# Minibinder variants against small ribosomal subunit protein uS9c

An arginine projects from a β-strand of the target, small ribosomal subunit protein uS9c, setting a positive charge beside a nonpolar patch of isoleucine, glycine and valine. The binder is a helical protein of 76 residues that lies across this site.

Target sequence: MLSTIGRRKNAVASVTIYEGDGTILINQLDIQNYMQYNPFCINIIKKPLSILNLEGKYQINIQVSGGGLVGQAEASMLAIARALENLNPSYRSLLKVKGYLTQNAREKERRKYGLKKARKAPQYSKR

Starting binder sequence: SIEEEVARLIVEASQALVQAEQMGLTEEIKRLFKEFEDLFDAAEDAEGDEEASRKVKADLEKLIAEVRALIEKKAQ

Predicted starting complex, target first:
């Protein structure tokens, strides 16, 4: 059992992952019901599992708060990717190449493009 | 585990801040939102360090109490 956190814009997510049958719950609801059967949001959450061919192998319990459904889906995806890296560090290289892991640290270090302060500034083009 | 407790408190803090914002307390909680962002980063950095995680837990509990006090005052 492993717990991680993630955030995107104003949304935060807490993820707990165990070996299981592929069930994904969000705020105690099935992922389909919580995301209102919106395949865009559901696919975002599942991206780390899909790229690693791990669908169906874990039960994932997600708690989310803040933002809209897309932001919550992205926060959840980031937390899942971090949990998967912690479970098996060999996943890190592919998750990082796809951009599911490391952008927060780099954005905090560089004069980054903060979501709350991202006016007039040039678009974040590198990362 | 302490990581599980911190993860729960992160969501609880976010929920409290969202509630306060919905009640029109946006200016009153502006500092607390900034503190929450810093505590989120601290929670990520503290992973695997029990002492650091316990400090983050305590700071999150304090932040939640401050936000809830503002909500209670507004609700009277």
């Amino acid at each position: 059992m492993l717990s991680t956190i993630g955030r995107r814009k104003n949304a935060v997510a807490s993820v707990t992952i165990y070996e299981g049958d592929g069930t994904i719950l969000i705020n105690q609801l099935d992922i389909q019901n919580y995301m209102q059967y919106n395949p865009f949001c559901i696919n975002i959450i599942k991206k780390p599992l899909s790229i690693l061919n791990l669908e169906g192998k874990y039960q994932i319990n997600i708690q989310v708060s803040g933002g809209g459904l897309v932001g919550q889906a992205e926060a959840s995806m980031l937390a899942i990717a971090r949990a998967l890296e912690n479970l098996n560090p060999s996943y890190r290289s592919l998750l990082k190449v796809k951009g599911y892991l490391t952008q927060n640290a780099r954005e905090k270090e560089r004069r980054k493009y903060g979501l709350k302060k991202a006016r007039k500034a040039p678009q974040y083009s590198k990362r | 585990s302490i990581e599980e407790e911190v993860a729960r408190l992160i969501v609880e803090a976010s929920q409290a801040l969202v509630q306060a914002e919905q009640m029109g307390l946006t200016e009153e909680i502006k500092r607390l939102f900034k503190e929450f962002e810093d505590l989120f980063d601290a929670a990520e950095d503290a992973e695997g360090d029990e002492e650091a995680s316990r400090k983050v837990k305590a700071d999150l509990e304090k932040l939640i109490a401050e936000v809830r006090a503002l909500i209670e005052k507004k609700a009277q």

At the start, binder helix 1 contacts target M1, I5, V12, S14, Q63 and S65. Helix 2 and the following loop meet target I5, G6, R7, V12, R82 and N86. All structures and binding outcomes here are computed, and none is measured. Each design is made from the current lead, initially the starting binder, and is compared with it. Changes always refer to binder residues.

1. V11N ranks far worse than the starting binder. V11, on helix 1, rests against target S14 and Q63, whereas the asparagine variant cannot be placed on the target with confidence. Although both target residues are polar, they probably offer a surface better suited to a compact nonpolar group than to an amide that must shed water.

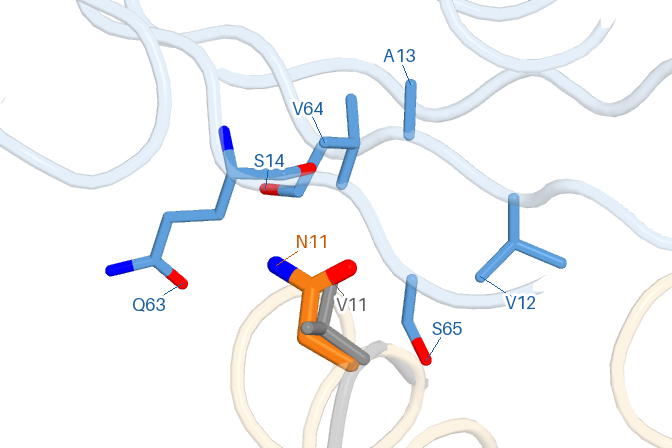
V11N laid onto the earlier pose, with the old side chain in gray, the new one in orange and target residues, including S14, Q63 and S65, in blue. Each close-up shows one of several predicted models, with close polar atoms joined by dashes; the discussion ignores those that don't recur across predictions.

2. E4G ranks better and becomes the current lead. The glutamate near the start of helix 1 lies against target M1, while glycine only grazes target S3. Removing the side chain may relieve an awkward fit near the target's N-terminus, but the contacts give no clear explanation.

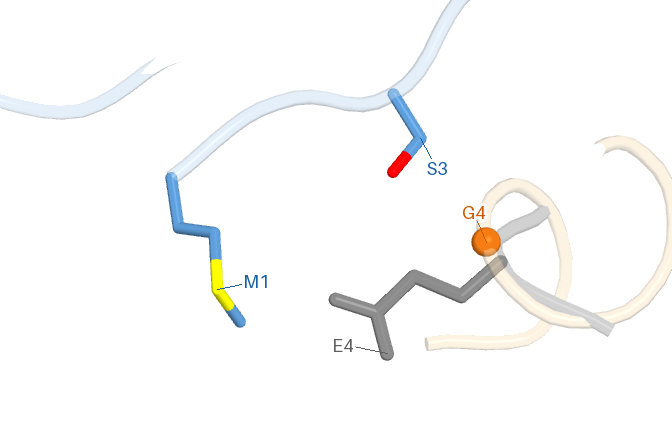
E4G beside target M1 and S3.

3. F40W/D45I is predicted to bind much more weakly, and no reliable pose emerges. In the current lead, F40 on helix 2 covers target I5, G6, R7 and V12, while binder D45 makes no lasting contact. An indole too bulky for that patch is the likelier cause, though the two changes are not separated.

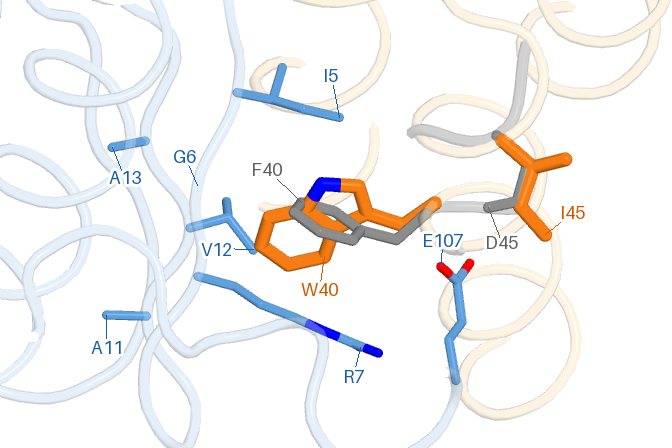
F40W/D45I overlaid on the earlier pose, with target residues including I5, G6, R7, V12 and E107.

4. A43V is expected to hurt binding. On helix 2, valine turns a glancing contact with target I5 into real packing, and binder S14 gains contact with target V12. However, binder I10 leaves V12, and binder E44 loses a backbone hydrogen bond to target R82. The extra bulk seems to disturb more than it adds.

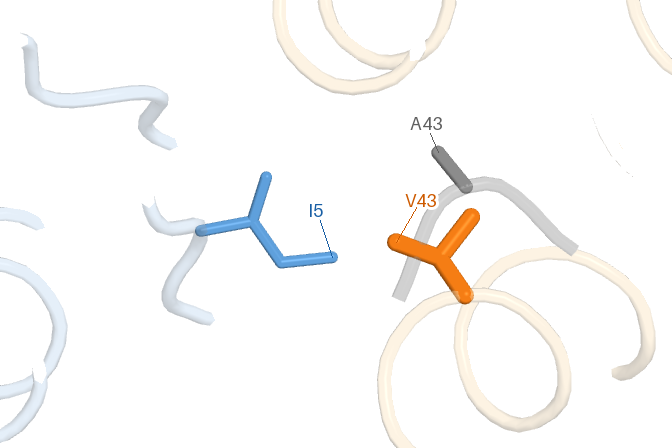
A43V next to target I5.

5. With S14R/F40L, the design ranks far worse. The current lead uses its S14 to hydrogen-bond to target S65 and its F40 to cover the nonpolar patch, and the variant has no trustworthy placement. A long, charged arginine could crowd the first site and leucine could underfill the second, so either may be responsible.

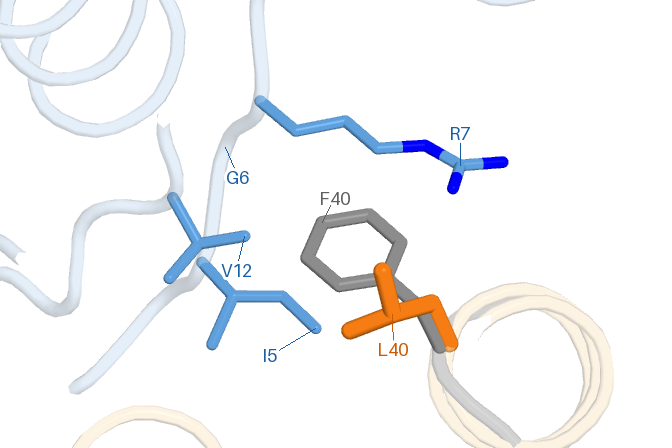
F40L superimposed on the earlier pose near target I5, G6, R7 and V12.

6. R8T/E47W is predicted to bind more tightly, and both changes are carried forward. Binder position 8 only brushes target S14, before and after. In the loop after helix 2, E47 gives up a salt bridge with target R82 and a hydrogen bond to target N86, and tryptophan instead lies along target S3, T4 and I5. Binder E37 gains a backbone hydrogen bond to target R7, while binder E44 loses one to R82. This comparison cannot divide the credit between the changes.

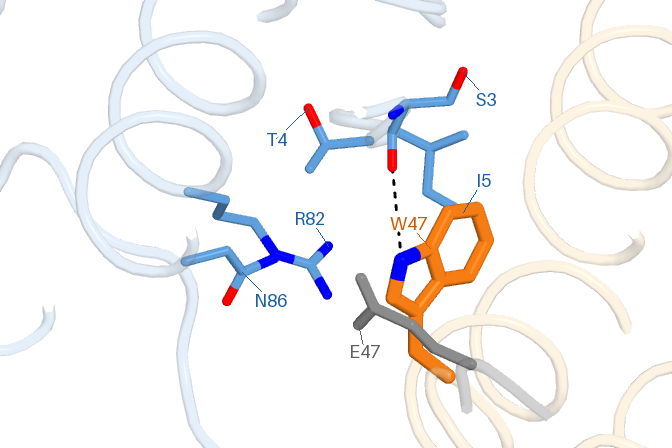
E47W with target S3, T4, I5, R82 and N86.

7. F33K ranks better and joins the current lead. Neither phenylalanine nor lysine at this helix 2 position holds a steady contact with the target, so the interface does not explain the gain. An effect on the binder's own helices is possible.

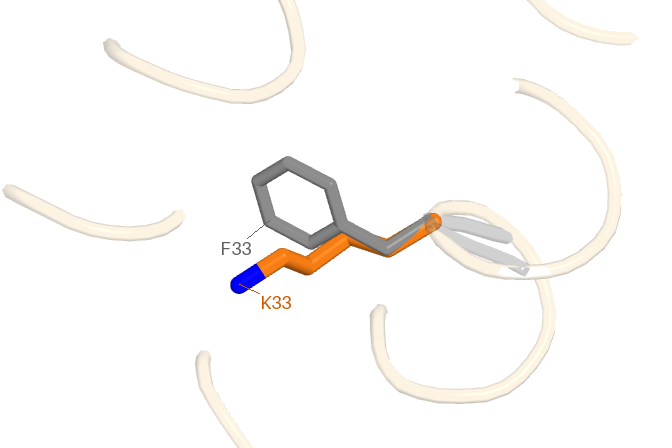
F33K with the old binder laid onto the new pose and no target residue near enough to draw.

8. E37N leaves the ranking about the same, so E37 stays. Both residues sit on helix 2 at the very edge of contact with target R7. A negative charge here appears to contribute little in this pose, despite the nearby arginine.

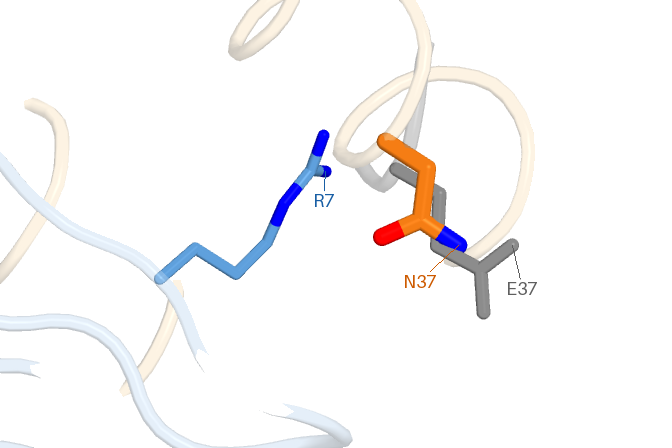
E37N near target R7.

9. F36S/K55Y is expected to hurt greatly and yields no dependable pose. F36 on helix 2 packs against target V12 in the current lead, whereas K55 on helix 3 has no stable partner on the target. Replacing the ring with a small polar serine plausibly leaves a gap, although the tyrosine may also contribute.

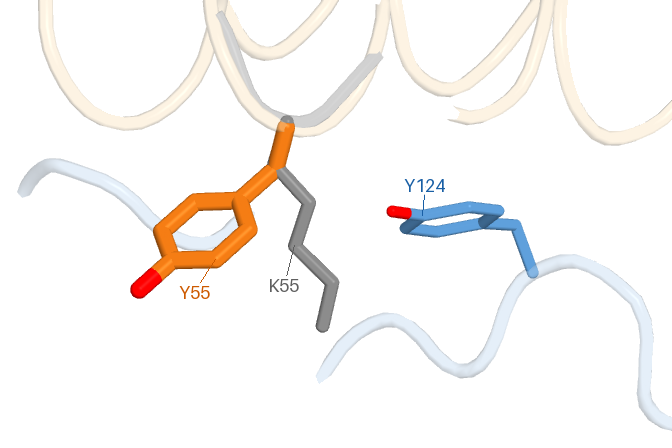
K55Y placed on the earlier pose, with target Y124.

10. S14V ranks far worse. The binder's serine on helix 1 hydrogen-bonds to target S65, and with valine the binding arrangement becomes uncertain. Valine both removes the hydroxyl and adds a branch close to the backbone, so this single change suggests that the position needs polarity, small size or both.

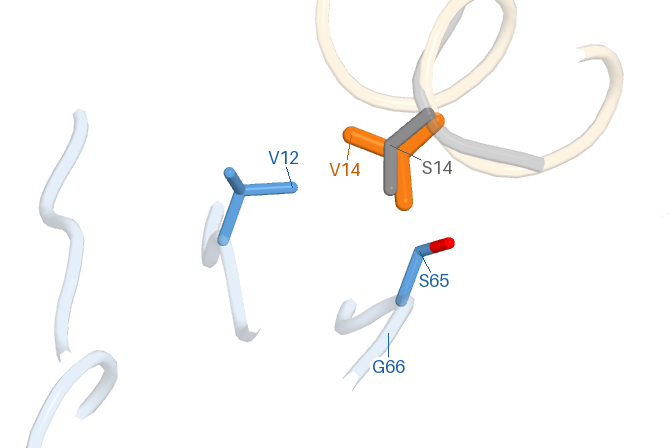
S14V overlaid on the earlier pose beside target V12, S65 and G66.

11. For D49P, the prediction is weaker binding. This loop position has no persistent target contact in either form, and a new salt bridge from binder D45 to target K108 does not rescue the design. Proline may restrict the loop unfavorably, but the contacts leave the loss unexplained.

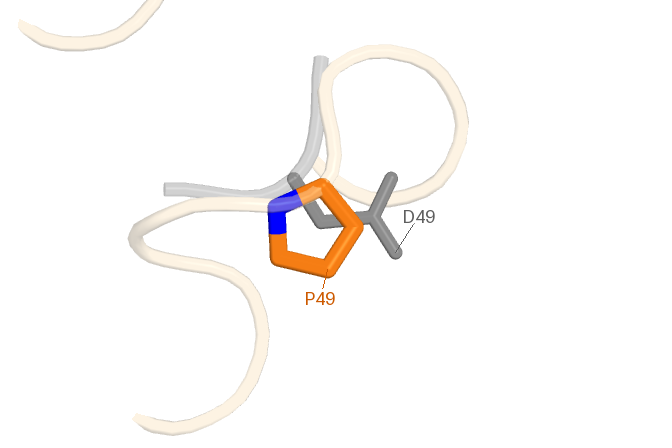
D49P with the old binder superimposed on the new pose and no target residue within drawing range.

12. F40M is predicted to bind far more weakly. Methionine still reaches target R7 and V12 but loses the ring's contacts with target I5 and G6, and a new salt bridge from binder E44 to R7 does not compensate. Because glycine has no side chain, G6 probably leaves a shallow hollow that a flat ring fills better than a flexible chain.

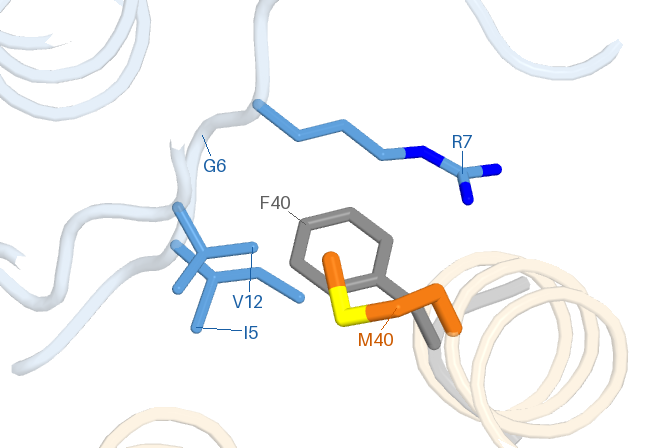
F40M against target I5, G6, R7 and V12.

13. W47E ranks about level with the current lead, which keeps W47. Tryptophan packs along target S3, T4 and I5 and hydrogen-bonds to the S3 backbone. Restoring glutamate brings back the salt bridge with target R82 and the hydrogen bond to target N86, and binder E44 regains its packing and backbone hydrogen bond with R82. The two arrangements appear comparable. This hints that R8T mattered in design 6, although the background now includes F33K.

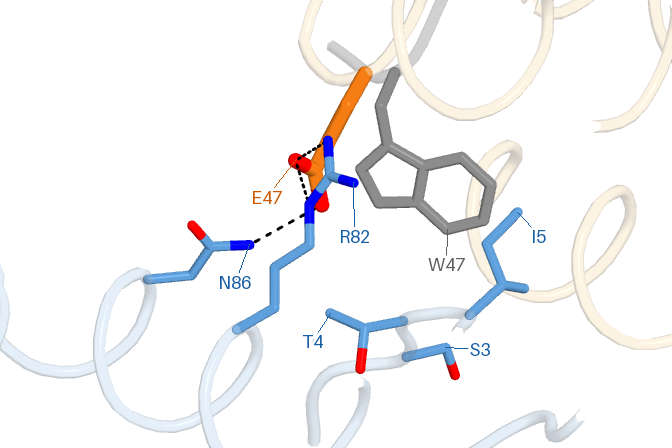
W47E among target S3, T4, I5, R82 and N86.

14. A7S/S14Q ranks worse. Binder A7 lightly touches target S3, T4, I5 and S14, and its replacement hydrogen-bonds to target S14. At binder position 14, glutamine trades the hydrogen bond to target S65 for one to the backbone of target N10, and packs against target V12, S65 and G66. The pose shifts, suggesting that these new contacts come at a cost to the overall fit.

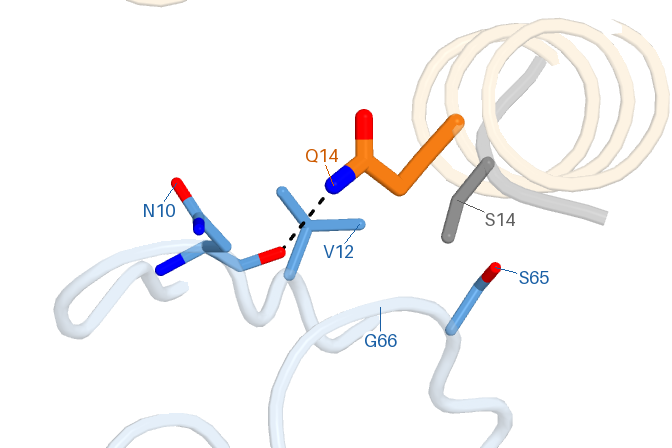
S14Q with target N10, V12, S65 and G66.

15. V18H is expected to hurt substantially. V18 on helix 1 only skims target S65 and G66, while histidine keeps no steady contact and the binder moves on the target. A larger, more polar ring may not fit at this edge of the interface, even though valine makes so little contact there.

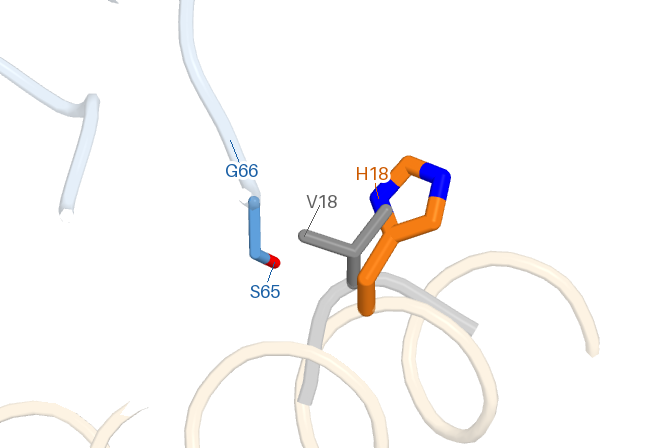
V18H near target S65 and G66.

16. A42T is predicted to bind more tightly and becomes the current lead. Alanine on helix 2 is in marginal contact with target Y113, and threonine has no lasting target contact. Elsewhere, binder E37 now packs against target R111. The benefit may therefore be indirect, through a small adjustment in how helix 2 meets the target.

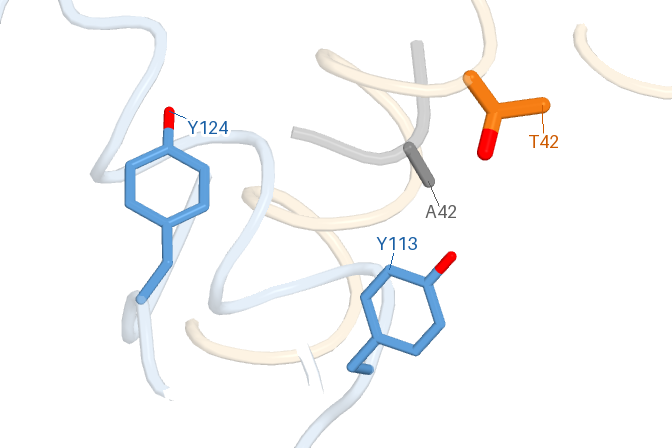
A42T with target Y113 and Y124.

17. T8S/I10Q ranks far worse, with no convincing placement on the target. Binder T8 hardly reaches target S14, but binder I10 sits against target I5 and V12. Putting an amide on that nonpolar surface is the more plausible problem, though neither change is tested alone.

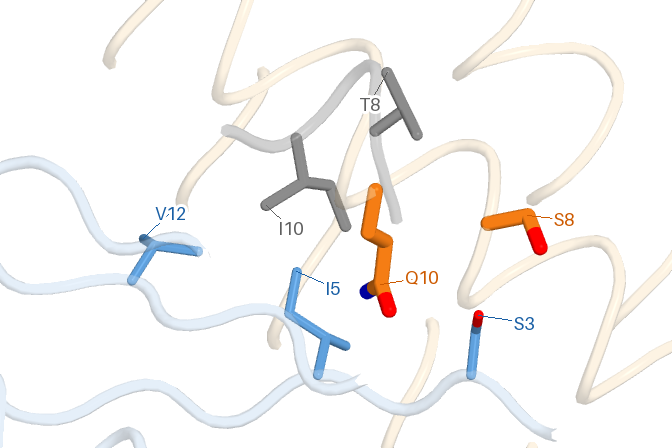
T8S/I10Q beside target S3, I5 and V12.

18. For E3D/F40A, predicted binding is much weaker and the pose is unresolved. Binder E3 makes only a faint contact with target S3, while alanine at position 40 removes the ring spanning target I5, G6, R7 and V12. Given the F40M result, loss of the ring probably dominates.

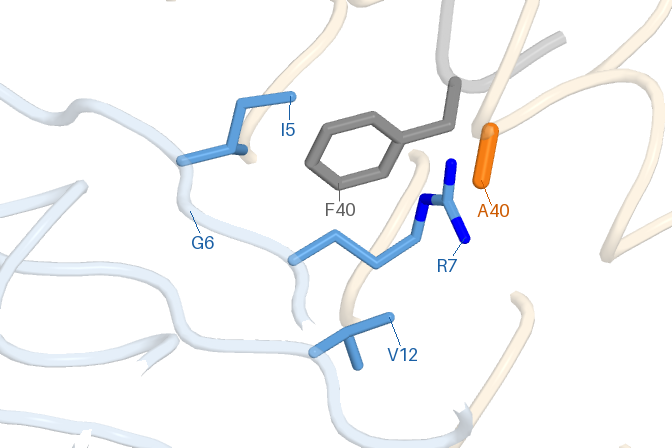
F40A facing target I5, G6, R7 and V12.

19. D38N/E44D ranks worse, leaving the current lead in place. Both changes lie on helix 2, where position 38 has no steady target contact in either form. D44 keeps the salt bridges to target R82 and K108 but loses glutamate's packing against target I5, and binder E37 no longer packs against target R111. Glutamate's extra methylene may matter alongside its charge, although D38N could share the blame.

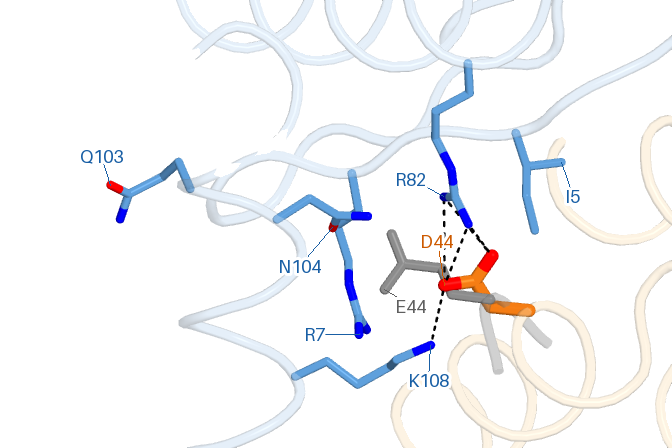
E44D with target residues including I5, R7, R82 and K108.

The best design overall is design 16, which carries E4G/R8T/F33K/A42T/E47W. It ranks far better than the starting binder, and its interface is predicted with confidence.

Final binder sequence: SIEGEVATLIVEASQALVQAEQMGLTEEIKRLKKEFEDLFDTAEDAWGDEEASRKVKADLEKLIAEVRALIEKKAQ

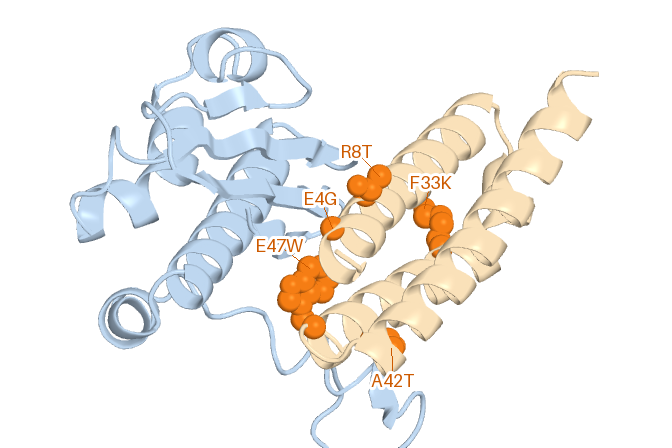
The whole final complex, with the target in pale blue, the binder in pale orange and side chains that differ from the start as orange spheres.

For this target, the predictions favor a nonpolar center laid across the strands. Binder F40 covers target I5, G6, R7 and V12, supported by binder I10 against I5 and V12 and binder F36 against V12. Every design that replaces F40 ranks far worse, although only methionine is tested alone. On helix 1, the preferred residues are a compact nonpolar V11 against target S14 and Q63, and a small polar S14 that hydrogen-bonds to target S65. Binder Q15 adds a backbone hydrogen bond to the same target serine.

Around that center, the modelled interface pairs acidic binder residues with basic target residues: E37 with R111, D41 with R7, and E44 with R82 and K108. Glutamate appears preferable at position 44, where it also reaches target I5, while position 37 tolerates asparagine in an earlier lead. Position 47 accepts either tryptophan along target S3 to I5 or glutamate facing target R82. G4, K33 and T42 are favored in the binder despite little or no direct contact.

The predictions argue against polar replacement of binder V11, and probably of I10 and F36, as well as added bulk at positions 14, 18 and 43 and proline at 49. They favor keeping the central packing intact over adding contacts that disturb it.